# Designing an antibody Fv against a Flavobacterium helix-turn-helix protein

Target, a bacteriophage CI repressor helix-turn-helix domain-containing protein (possibly just one domain): MNDATSRFLDVYEYLKTKKIVKNSRDFANELNISTSLFTEISKKRTNAGMIPIQNLIKKYKDIDANWLLTGEGSMIKNSSIEININYKELAEARLEIISLKDEKIEWLNKELKKKKGL

Starting Fv: VH: QVQLVQSGAEVKKPGASVKVSCKASGYTSTDDDYHWVRQAPGQGLEWMGETFGGDGETTYNEKFKGKATMTRDTSTSTAYMELSSLRSEDTAVYYCTIRLFRSTGRTYWGQGTLVTVSS VL: DIVMTQTPLSLSVTPGQPASISCRSSQSLSDDPDNILLEWYLQKPGQSPKLLIYKASNRASGVPDRFSGSGSGTGFTLKISRVEAEDVGVYYCFQRNSDPPTFGGGTKLEIK

Modelled complex:
Amino acid sequence: MNDATSRFLDVYEYLKTKKIVKNSRDFANELNISTSLFTEISKKRTNAGMIPIQNLIKKYKDIDANWLLTGEGSMIKNSSIEININYKELAEARLEIISLKDEKIEWLNKELKKKKGL
Amino acid sequence: QVQLVQSGAEVKKPGASVKVSCKASGYTSTDDDYHWVRQAPGQGLEWMGETFGGDGETTYNEKFKGKATMTRDTSTSTAYMELSSLRSEDTAVYYCTIRLFRSTGRTYWGQGTLVTVSS
Amino acid sequence: DIVMTQTPLSLSVTPGQPASISCRSSQSLSDDPDNILLEWYLQKPGQSPKLLIYKASNRASGVPDRFSGSGSGTGFTLKISRVEAEDVGVYYCFQRNSDPPTFGGGTKLEIK
């Protein structure tokens, strides 16, 4: 999975955290791509091609296309005040996601240890 | 690898309902996606809908909204499809299929369930 | 809905000879190979369909290398370099690029 696809999925998580989109099907509909295509991208079975990326930028004007494609700059086009607010909200959302992933990793490790102990 | 075993053939009268089960065994995940395909006698394949892994949400082909209800029970690794208000046109073999989470190019199909609707 | 049109509807092939099956979509699926969700299935007599090709050109696990797929946009082809008796059945193309996913009408392959 390339870096642009990673950032594409970060935008999805951001939009979901902000309650702008409800779930993966809603996001796929907003981007005018099939649910299947988004599912393949989100499950890391393929990269986001030009059409998903183009449609994301067309739909969500606040997303910086240079950041999405190159990783340079920030996700959101902003004034200085809005940048500070967005970074705090993004950091809080990312910390929550990391915490949930850590809990899942710990649960999976416990399941593996149970199998080894048998 | 993965096996899908579907419930046995059913003979139903018009107006009845039927619930087809599809049990997955082997190396599977709650994040796997199930979908259903029908094949009327002597006809081609027709996609009916999909139940996504993770959130369990279902997307239906518009043709089958109101006719089919797709569910899954992750604790038993079993997907279900219920067909209501059966008519003779619903006579078909119904297949369940699974797309494995993180498994590119791997799909598995059940053996099919013949549902016959006759008066 | 995207209509997937397969040609021919049937073909009879002498064992050892090549076969080619075409599938055309009513609108473009994608020009990006990573985003072409075009699959080929074989349904042998009395059996469930089996995946042969995914993403237009990738062979599924266990599929012999005599099967190959190609295409992008609206036109797709499945080729069998040398047909064997076990290849008889109905071949279906299937797109997942536009909702709802749709199958082609099928192409019956017989041994002559």
């Amino acid at each position: 999975m390339n870096d642009a696809t990673s950032r594409f999925l970060d935008v999805y998580e951001y939009l979901k955290t902000k309650k702008i989109v409800k779930n993966s099907r809603d996001f796929a509909n907003e981007l005018n791509i099939s649910t299947s295509l988004f599912t393949e991208i989100s499950k890391k079975r393929t990269n986001a091609g030009m059409i998903p990326i183009q449609n994301l930028i067309k739909k969500y004007k606040d997303i910086d296309a240079n950041w999405l494609l190159t990783g340079e700059g920030s996700m959101i086009k902003n004034s200085s005040i809005e940048i500070n607010i967005n970074y705090k909200e993004l950091a809080e959302a990312r910390l929550e996601i990391i915490s949930l992933k850590d809990e899942k990793i710990e649960w999976l490790n416990k399941e593996l240890k149970k199998k080894k102990g048998l | 690898q993965v096996q899908l075993v579907q419930s046995g053939a059913e003979v139903k009268k018009p107006g009845a309902s039927v619930k087809v089960s599809c049990k997955a065994s082997g190396y599977t995940s709650t994040d796997d996606d199930y979908h259903w395909v029908r094949q009327a006698p002597g006809q081609g394949l027709e996609w009916m809908g999909e139940t996504f892994g993770g959130d369990g949400e279902t997307t239906y082909n518009e043709k089958f909204k109101g006719k089919a209800t797709m569910t899954r029970d992750t604790s038993t690794s079993t997907a279900y499809m219920e067909l209501s208000s059966l008519r003779s046109e619903d006579t078909a073999v119904y297949y369940c299929t699974i797309r494995l989470f993180r498994s590119t190019g791997r799909t598995y199909w059940g053996q099919g369930t013949l549902v016959t609707v006759s008066s | 809905d995207i209509v997937m049109t397969q040609t021919p509807l049937s073909l009879s092939v002498t064992p050892g000879q090549p076969a080619s099956i075409s599938c055309r979509s009513s609108q473009s699926l994608s020009d990006d190979p990573d985003n072409i969700l075009l699959e080929w299935y074989l349904q042998k007599p009395g059996q469930s369909p089996k995946l042969l090709i995914y993403k237009a050109s990738n062979r599924a696990s266990g599929v012999p290398d005599r099967f190959s797929g190609s295409g992008s946009g609206t036109g797709f082809t499945l080729k069998i370099s040398r047909v064997e008796a076990e290849d008889v059945g109905v071949y279906y193309c299937f797109q997942r690029n536009s909702d709802p996913p749709t199958f082609g009408g099928g192409t019956k392959l017989e041994i002559k």

The site took in helical target residues, including Arg25, Thr35 to Leu37, Glu40 and Lys43, along with Ser34 and the loop from Arg45 to Gly49. The heavy chain met Arg25, Thr35, Lys43 and Arg45, while the light chain covered Ser34 to Leu37, Glu40 and much of the loop.

All structures and outcomes here were computed, so experiments might show something different. Each variant was made from the best design so far, called the template, and compared with it. Residues marked heavy or light belong to the Fv and are numbered sequentially along each chain, without an antibody numbering scheme.

## 1. Light Pro101

Light proline 101, in CDR-L3, was mutated to leucine. The proline only grazed target Ser36.

The variant was predicted to bind about as tightly as the template, which was kept. The leucine packed against target Ser36, as did heavy Phe52, and heavy Glu50 hydrogen-bonded to it. However, light Asn35 and light Leu37 lost contacts, and heavy Asp33 came near the like charge of target Glu40. Gains and losses may have cancelled.

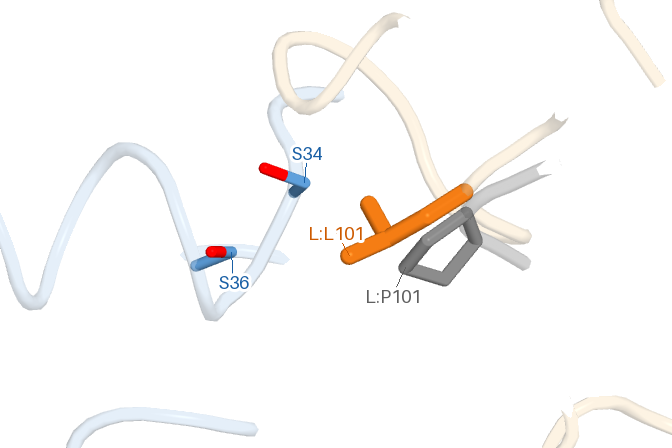
Light proline 101 to leucine beside target Ser34 and Ser36, with the old side chain gray, the new one orange and target residues blue. These views use one predicted model apiece and draw its polar contacts as dashes; some don't hold up in repeat predictions, and the text doesn't count them.

## 2. Light Asp99

Light aspartate 99, in CDR-L3, became phenylalanine. The aspartate lay against target Ser34 and hydrogen-bonded to both the backbone and side chain of target Thr35.

The prediction was far worse than for the template, and the mutation was dropped. No reliable pose emerged. A large nonpolar ring may have been a poor match for this polar spot.

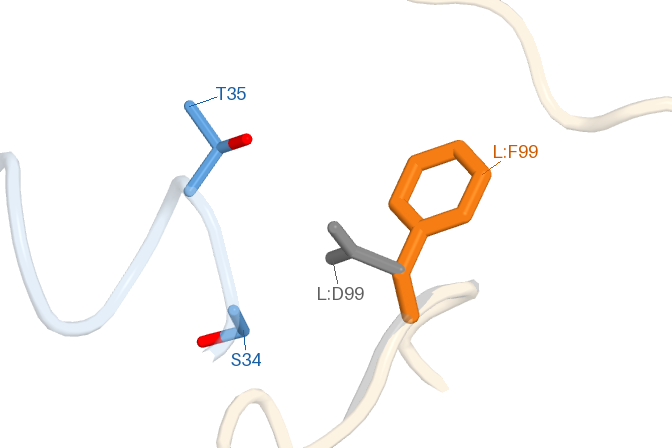
Light aspartate 99 to phenylalanine, with target Ser34 and Thr35.

## 3. Heavy Asp55 and light Asp34

This variant combined heavy aspartate 55 to leucine (CDR-H2) with light aspartate 34 to histidine (CDR-L1). Heavy Asp55 had no lasting target contact, while the backbone of light Asp34 hydrogen-bonded to target Thr46.

The pair left the Fv a far weaker predicted binder, so neither was retained. The complex could not be modelled with confidence. Both mutations removed a negative charge, but their effects could not be separated.

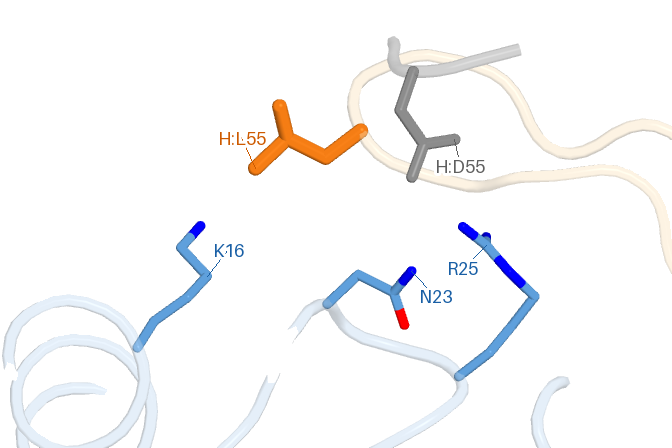
Heavy aspartate 55 to leucine, overlaid on the template's pose, with target Lys16, Asn23 and Arg25.

## 4. Light Arg96

Light arginine 96, in CDR-L3, was mutated to threonine. The arginine formed a salt bridge with target Glu40, packed against it and target Ser36, and hydrogen-bonded through its own backbone to target Ser34.

The variant was expected to show much weaker binding, and the template stayed. Its placement on the target was uncertain. Threonine is short and neutral, so it probably could replace neither the charge pairing nor the packing.

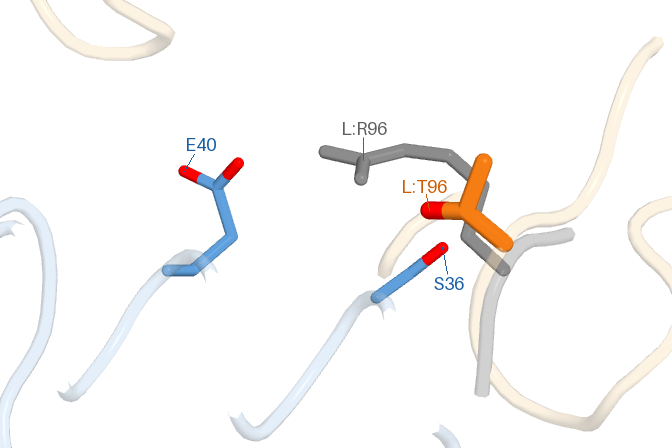
Light arginine 96 to threonine, with target Ser36 and Glu40.

## 5. Light Leu37

Light leucine 37, in CDR-L1, became isoleucine. The leucine rested on the helical face formed by target Ser36, Leu37 and Glu40.

The mutation seemed to hurt predicted binding and was discarded. Isoleucine kept target Leu37 and Glu40 but lost Ser36, while light Asn35 gained packing on target Pro52. Since the two side chains are similarly hydrophobic, isoleucine's branch nearer the backbone may have fitted less well.

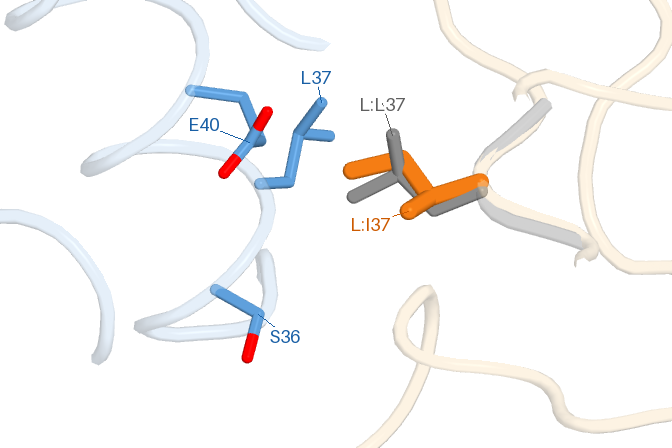
Light leucine 37 to isoleucine, with target Ser36, Leu37 and Glu40.

## 6. Light Asn35

Light asparagine 35, in CDR-L1, was mutated to histidine. The asparagine packed against target Leu37 and hydrogen-bonded to the backbone of target Asn47 and Gly49.

With histidine, the Fv was predicted to bind far less avidly, and the template was unchanged. The model found no dependable pose. A small amide can both donate and accept hydrogen bonds close to a backbone, and a bulkier ring probably could not match that geometry.

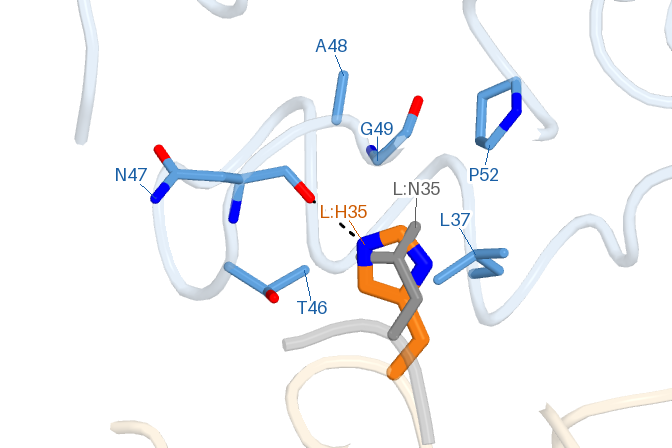
Light asparagine 35 to histidine, with target Leu37, Thr46 to Gly49 and Pro52.

## 7. Light Ser98 and Asp99

CDR-L3 received light serine 98 to isoleucine and light aspartate 99 to histidine. The serine only brushed target Ser34, whereas the aspartate packed against it and hydrogen-bonded to target Thr35.

The modelled complex was about as tight as the template's, and neither mutation was adopted. Both new residues made only glancing contact with target Ser34, and the bonds to Thr35 disappeared. Light Arg96 lost its packing on target Ser36, while the heavy Phe101 backbone gained a hydrogen bond to target Arg45.

The aspartate's bonds therefore looked dispensable in this setting. Histidine's polarity may have suited the spot better than phenylalanine did, although light Ile98 could also have compensated.

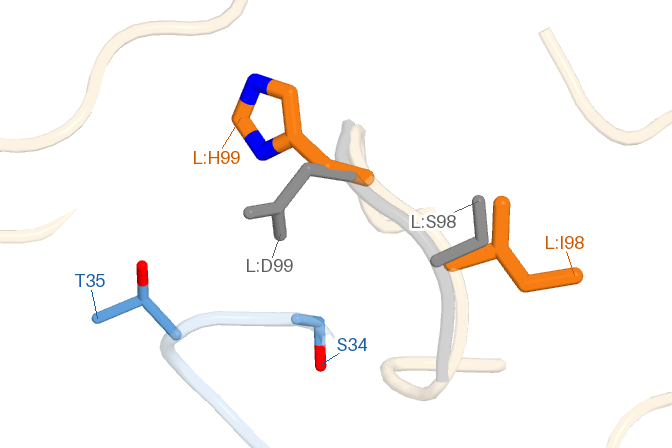
Light serine 98 to isoleucine and aspartate 99 to histidine, with target Ser34 and Thr35.

## 8. Heavy Glu57 and light Asn35

Heavy glutamate 57 to aspartate (CDR-H2) was paired with light asparagine 35 to phenylalanine. The glutamate formed a salt bridge with target Arg25, and the asparagine bonded to the backbone of target Asn47 and Gly49.

Predicted binding fell far below the template's, and both were dropped. No trustworthy pose was obtained. Phenylalanine's side chain cannot make those hydrogen bonds and, like histidine, may have been too bulky, but the shorter heavy-chain acid could also have contributed.

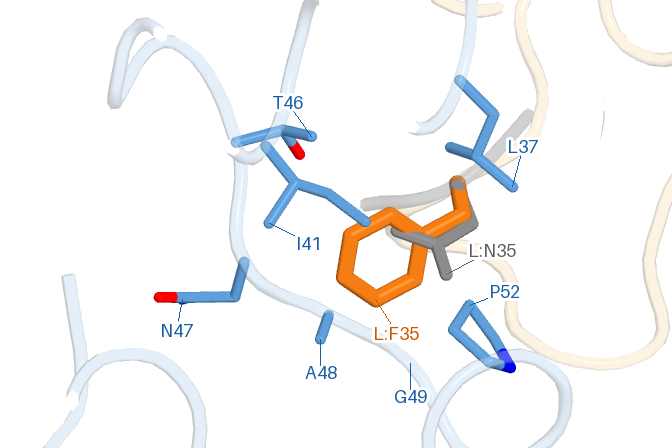
Light asparagine 35 to phenylalanine, overlaid on the template's pose, with target Leu37, Ile41, Thr46 to Gly49 and Pro52.

## 9. Light Asp32

Light aspartate 32, in CDR-L1, became threonine. The aspartate lay just within reach of target Gly49 and Met50.

The mutation left the Fv about equally potent in the predictions and was not carried forward. Threonine touched the same residues just as faintly, which suggested that little depended on this side chain in this template. Elsewhere, the heavy Phe101 backbone and light Lys55 gained hydrogen bonds to target Arg45.

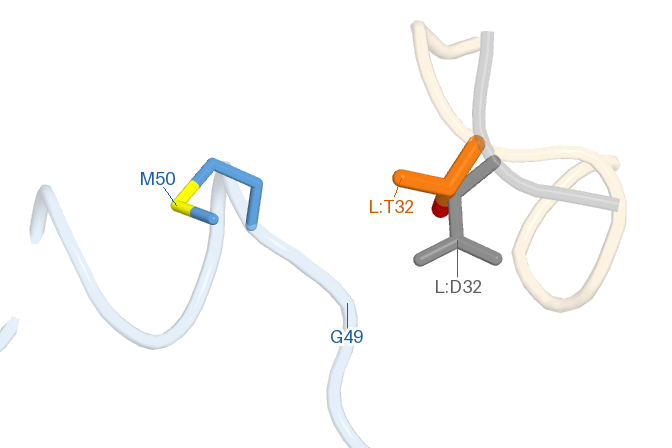
Light aspartate 32 to threonine, with target Gly49 and Met50.

## 10. Light Leu38

Light leucine 38, in CDR-L1, was mutated to isoleucine. The leucine had no consistent contact with the target.

The variant was expected to show stronger binding and became the template. Isoleucine made no steady contact either. The heavy Phe101 backbone gained a hydrogen bond to target Arg45, but that bond had also appeared in variants 7 and 9 without benefit, so the contacts did not explain the gain. An indirect effect on loop shape was one possibility.

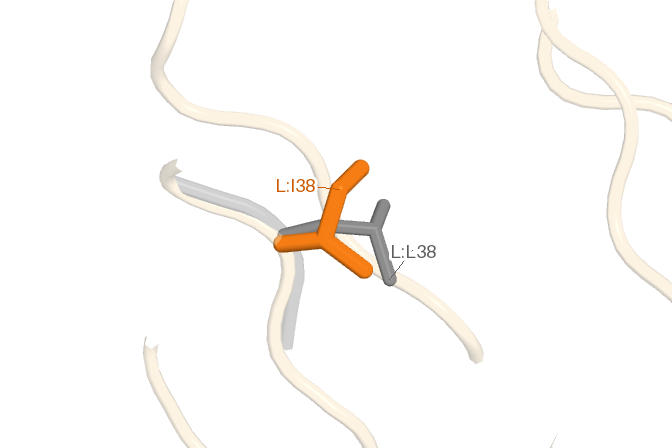
Light leucine 38 to isoleucine, with no target residue near enough to draw.

## 11. Light Asp34 and Leu37

Light aspartate 34 to threonine was combined with light leucine 37 to isoleucine. In this template, the aspartate hydrogen-bonded to target Asn47 and, through its backbone, to target Thr46. The leucine still lay on target Ser36, Leu37 and Glu40.

The pair appeared to weaken predicted binding and was set aside. Threonine kept the backbone bond but merely packed against target Asn47. Isoleucine held all three contacts this time, and light Asn35 again reached target Pro52. The missing hydrogen bond may have mattered, though isoleucine alone had already been unfavorable.

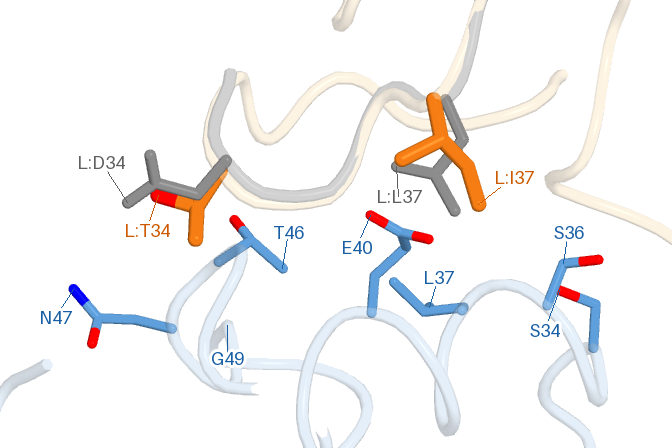
Light aspartate 34 to threonine and leucine 37 to isoleucine, with the template overlaid on the new pose beside target Ser34, Ser36, Leu37, Glu40, Thr46, Asn47 and Gly49.

## 12. Light Lys55

Light lysine 55, in CDR-L2, became tyrosine. The lysine hydrogen-bonded to target Thr46.

With tyrosine, the Fv was predicted to bind more avidly, and this variant became the template, retaining light Ile38. The tyrosine packed against target Thr46 and hydrogen-bonded to target Glu40. A rigid ring tipped with a hydroxyl probably linked the target's loop and helix better than a flexible lysine could.

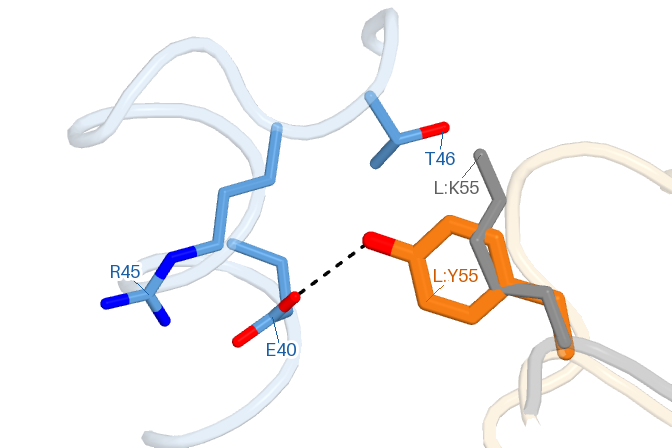
Light lysine 55 to tyrosine, with target Glu40, Arg45 and Thr46.

## 13. Light Leu37

Light leucine 37 was mutated to glutamine. The leucine packed against target Ser36, Leu37 and Glu40.

The variant was predicted to bind far less tightly than the template and was discarded. It could not be placed reliably on the target. A polar amide was probably a poor partner for target Leu37. Together with the isoleucine variants, this suggested that both hydrophobicity and shape mattered here.

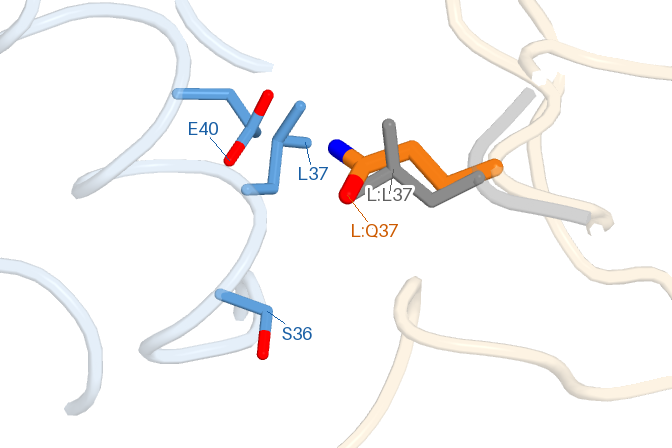
Light leucine 37 to glutamine, overlaid on the template's pose, with target Ser36, Leu37 and Glu40.

## 14. Heavy Glu57

Heavy glutamate 57 became arginine. The glutamate, originally paired with target Arg25, now packed against and hydrogen-bonded to target Asn23.

The computed result was much worse than the template's, and glutamate was kept. The pose was too uncertain to show contacts. Reversing the charge near target Arg25 may have caused repulsion, though this could not account for the earlier aspartate variant, which kept the charge and also altered light Asn35.

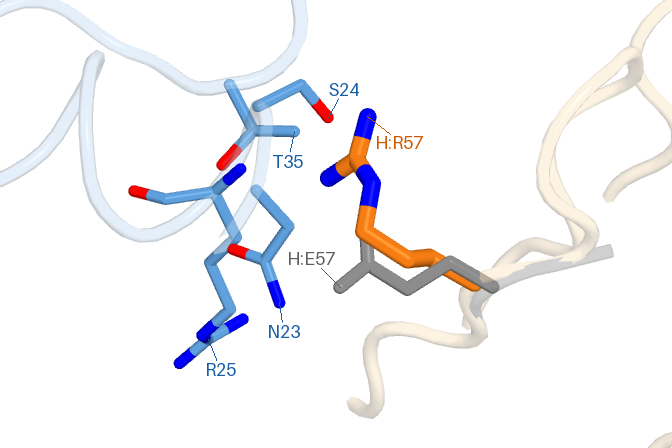
Heavy glutamate 57 to arginine, overlaid on the template's pose, with target Asn23, Ser24, Arg25 and Thr35.

## 15. Heavy Gly105 and light Asp31

Heavy glycine 105 to tyrosine (CDR-H3) was combined with light aspartate 31 to proline (CDR-L1). Neither original residue touched the target consistently.

The pair made the Fv a more potent predicted binder, and both were carried forward. The tyrosine packed against target Arg45 and the proline against target Ile51. Light Asp32 also settled onto target Gly49 and Met50 and hydrogen-bonded to the target Ile51 backbone. Aromatic rings pack well on arginine, and proline may have steadied CDR-L1 while adding a nonpolar contact, but neither mutation was tested alone.

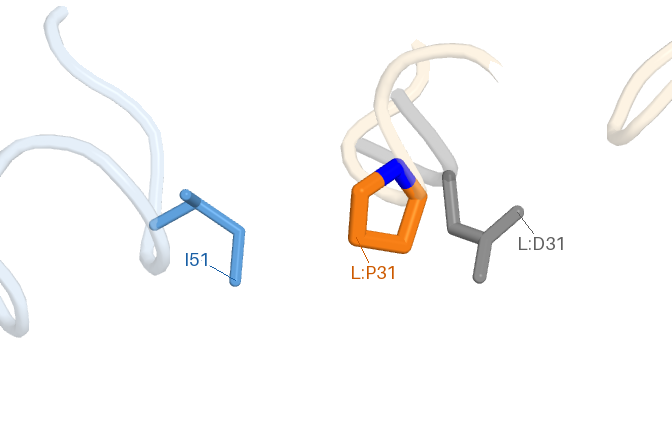
Light aspartate 31 to proline, with target Ile51.

## The final design

Variant 15 was the best overall, with a confidently modelled interface and far better predicted binding than the starting Fv. It carried heavy Tyr105 and light Pro31, Ile38 and Tyr55.

Final Fv: VH: QVQLVQSGAEVKKPGASVKVSCKASGYTSTDDDYHWVRQAPGQGLEWMGETFGGDGETTYNEKFKGKATMTRDTSTSTAYMELSSLRSEDTAVYYCTIRLFRSTYRTYWGQGTLVTVSS VL: DIVMTQTPLSLSVTPGQPASISCRSSQSLSPDPDNILIEWYLQKPGQSPKLLIYYASNRASGVPDRFSGSGSGTGFTLKISRVEAEDVGVYYCFQRNSDPPTFGGGTKLEIK

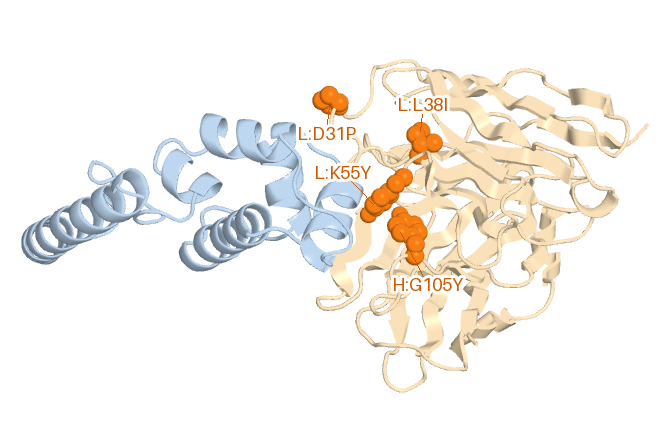
The final complex, with the target pale blue, the Fv pale orange and side chains that differ from the start as orange spheres.

## What the target wanted from a binder

The predictions favored a core of three light-chain residues: a small amide at 35 for the target's loop backbone, leucine at 37 on the helical face, and a long, positive arginine at 96 opposite target Glu40. On the heavy chain, they favored glutamate over arginine at 57, near target Asn23 and Arg25. Heavy Asp31, Asp33 and Phe101 held target Lys43 but were never varied.

Predicted gains came from around that core: tyrosine at light 55 spanning target Glu40 and Thr46, isoleucine at light 38 without direct contact, and the joint addition of heavy Tyr105 and light Pro31 against target Arg45 and Ile51.

The predictions disfavored rings at light 35, isoleucine or glutamine at light 37, threonine at light 96 and phenylalanine at light 99. Light Asp34 looked safest left alone, although it was only ever replaced alongside another mutation.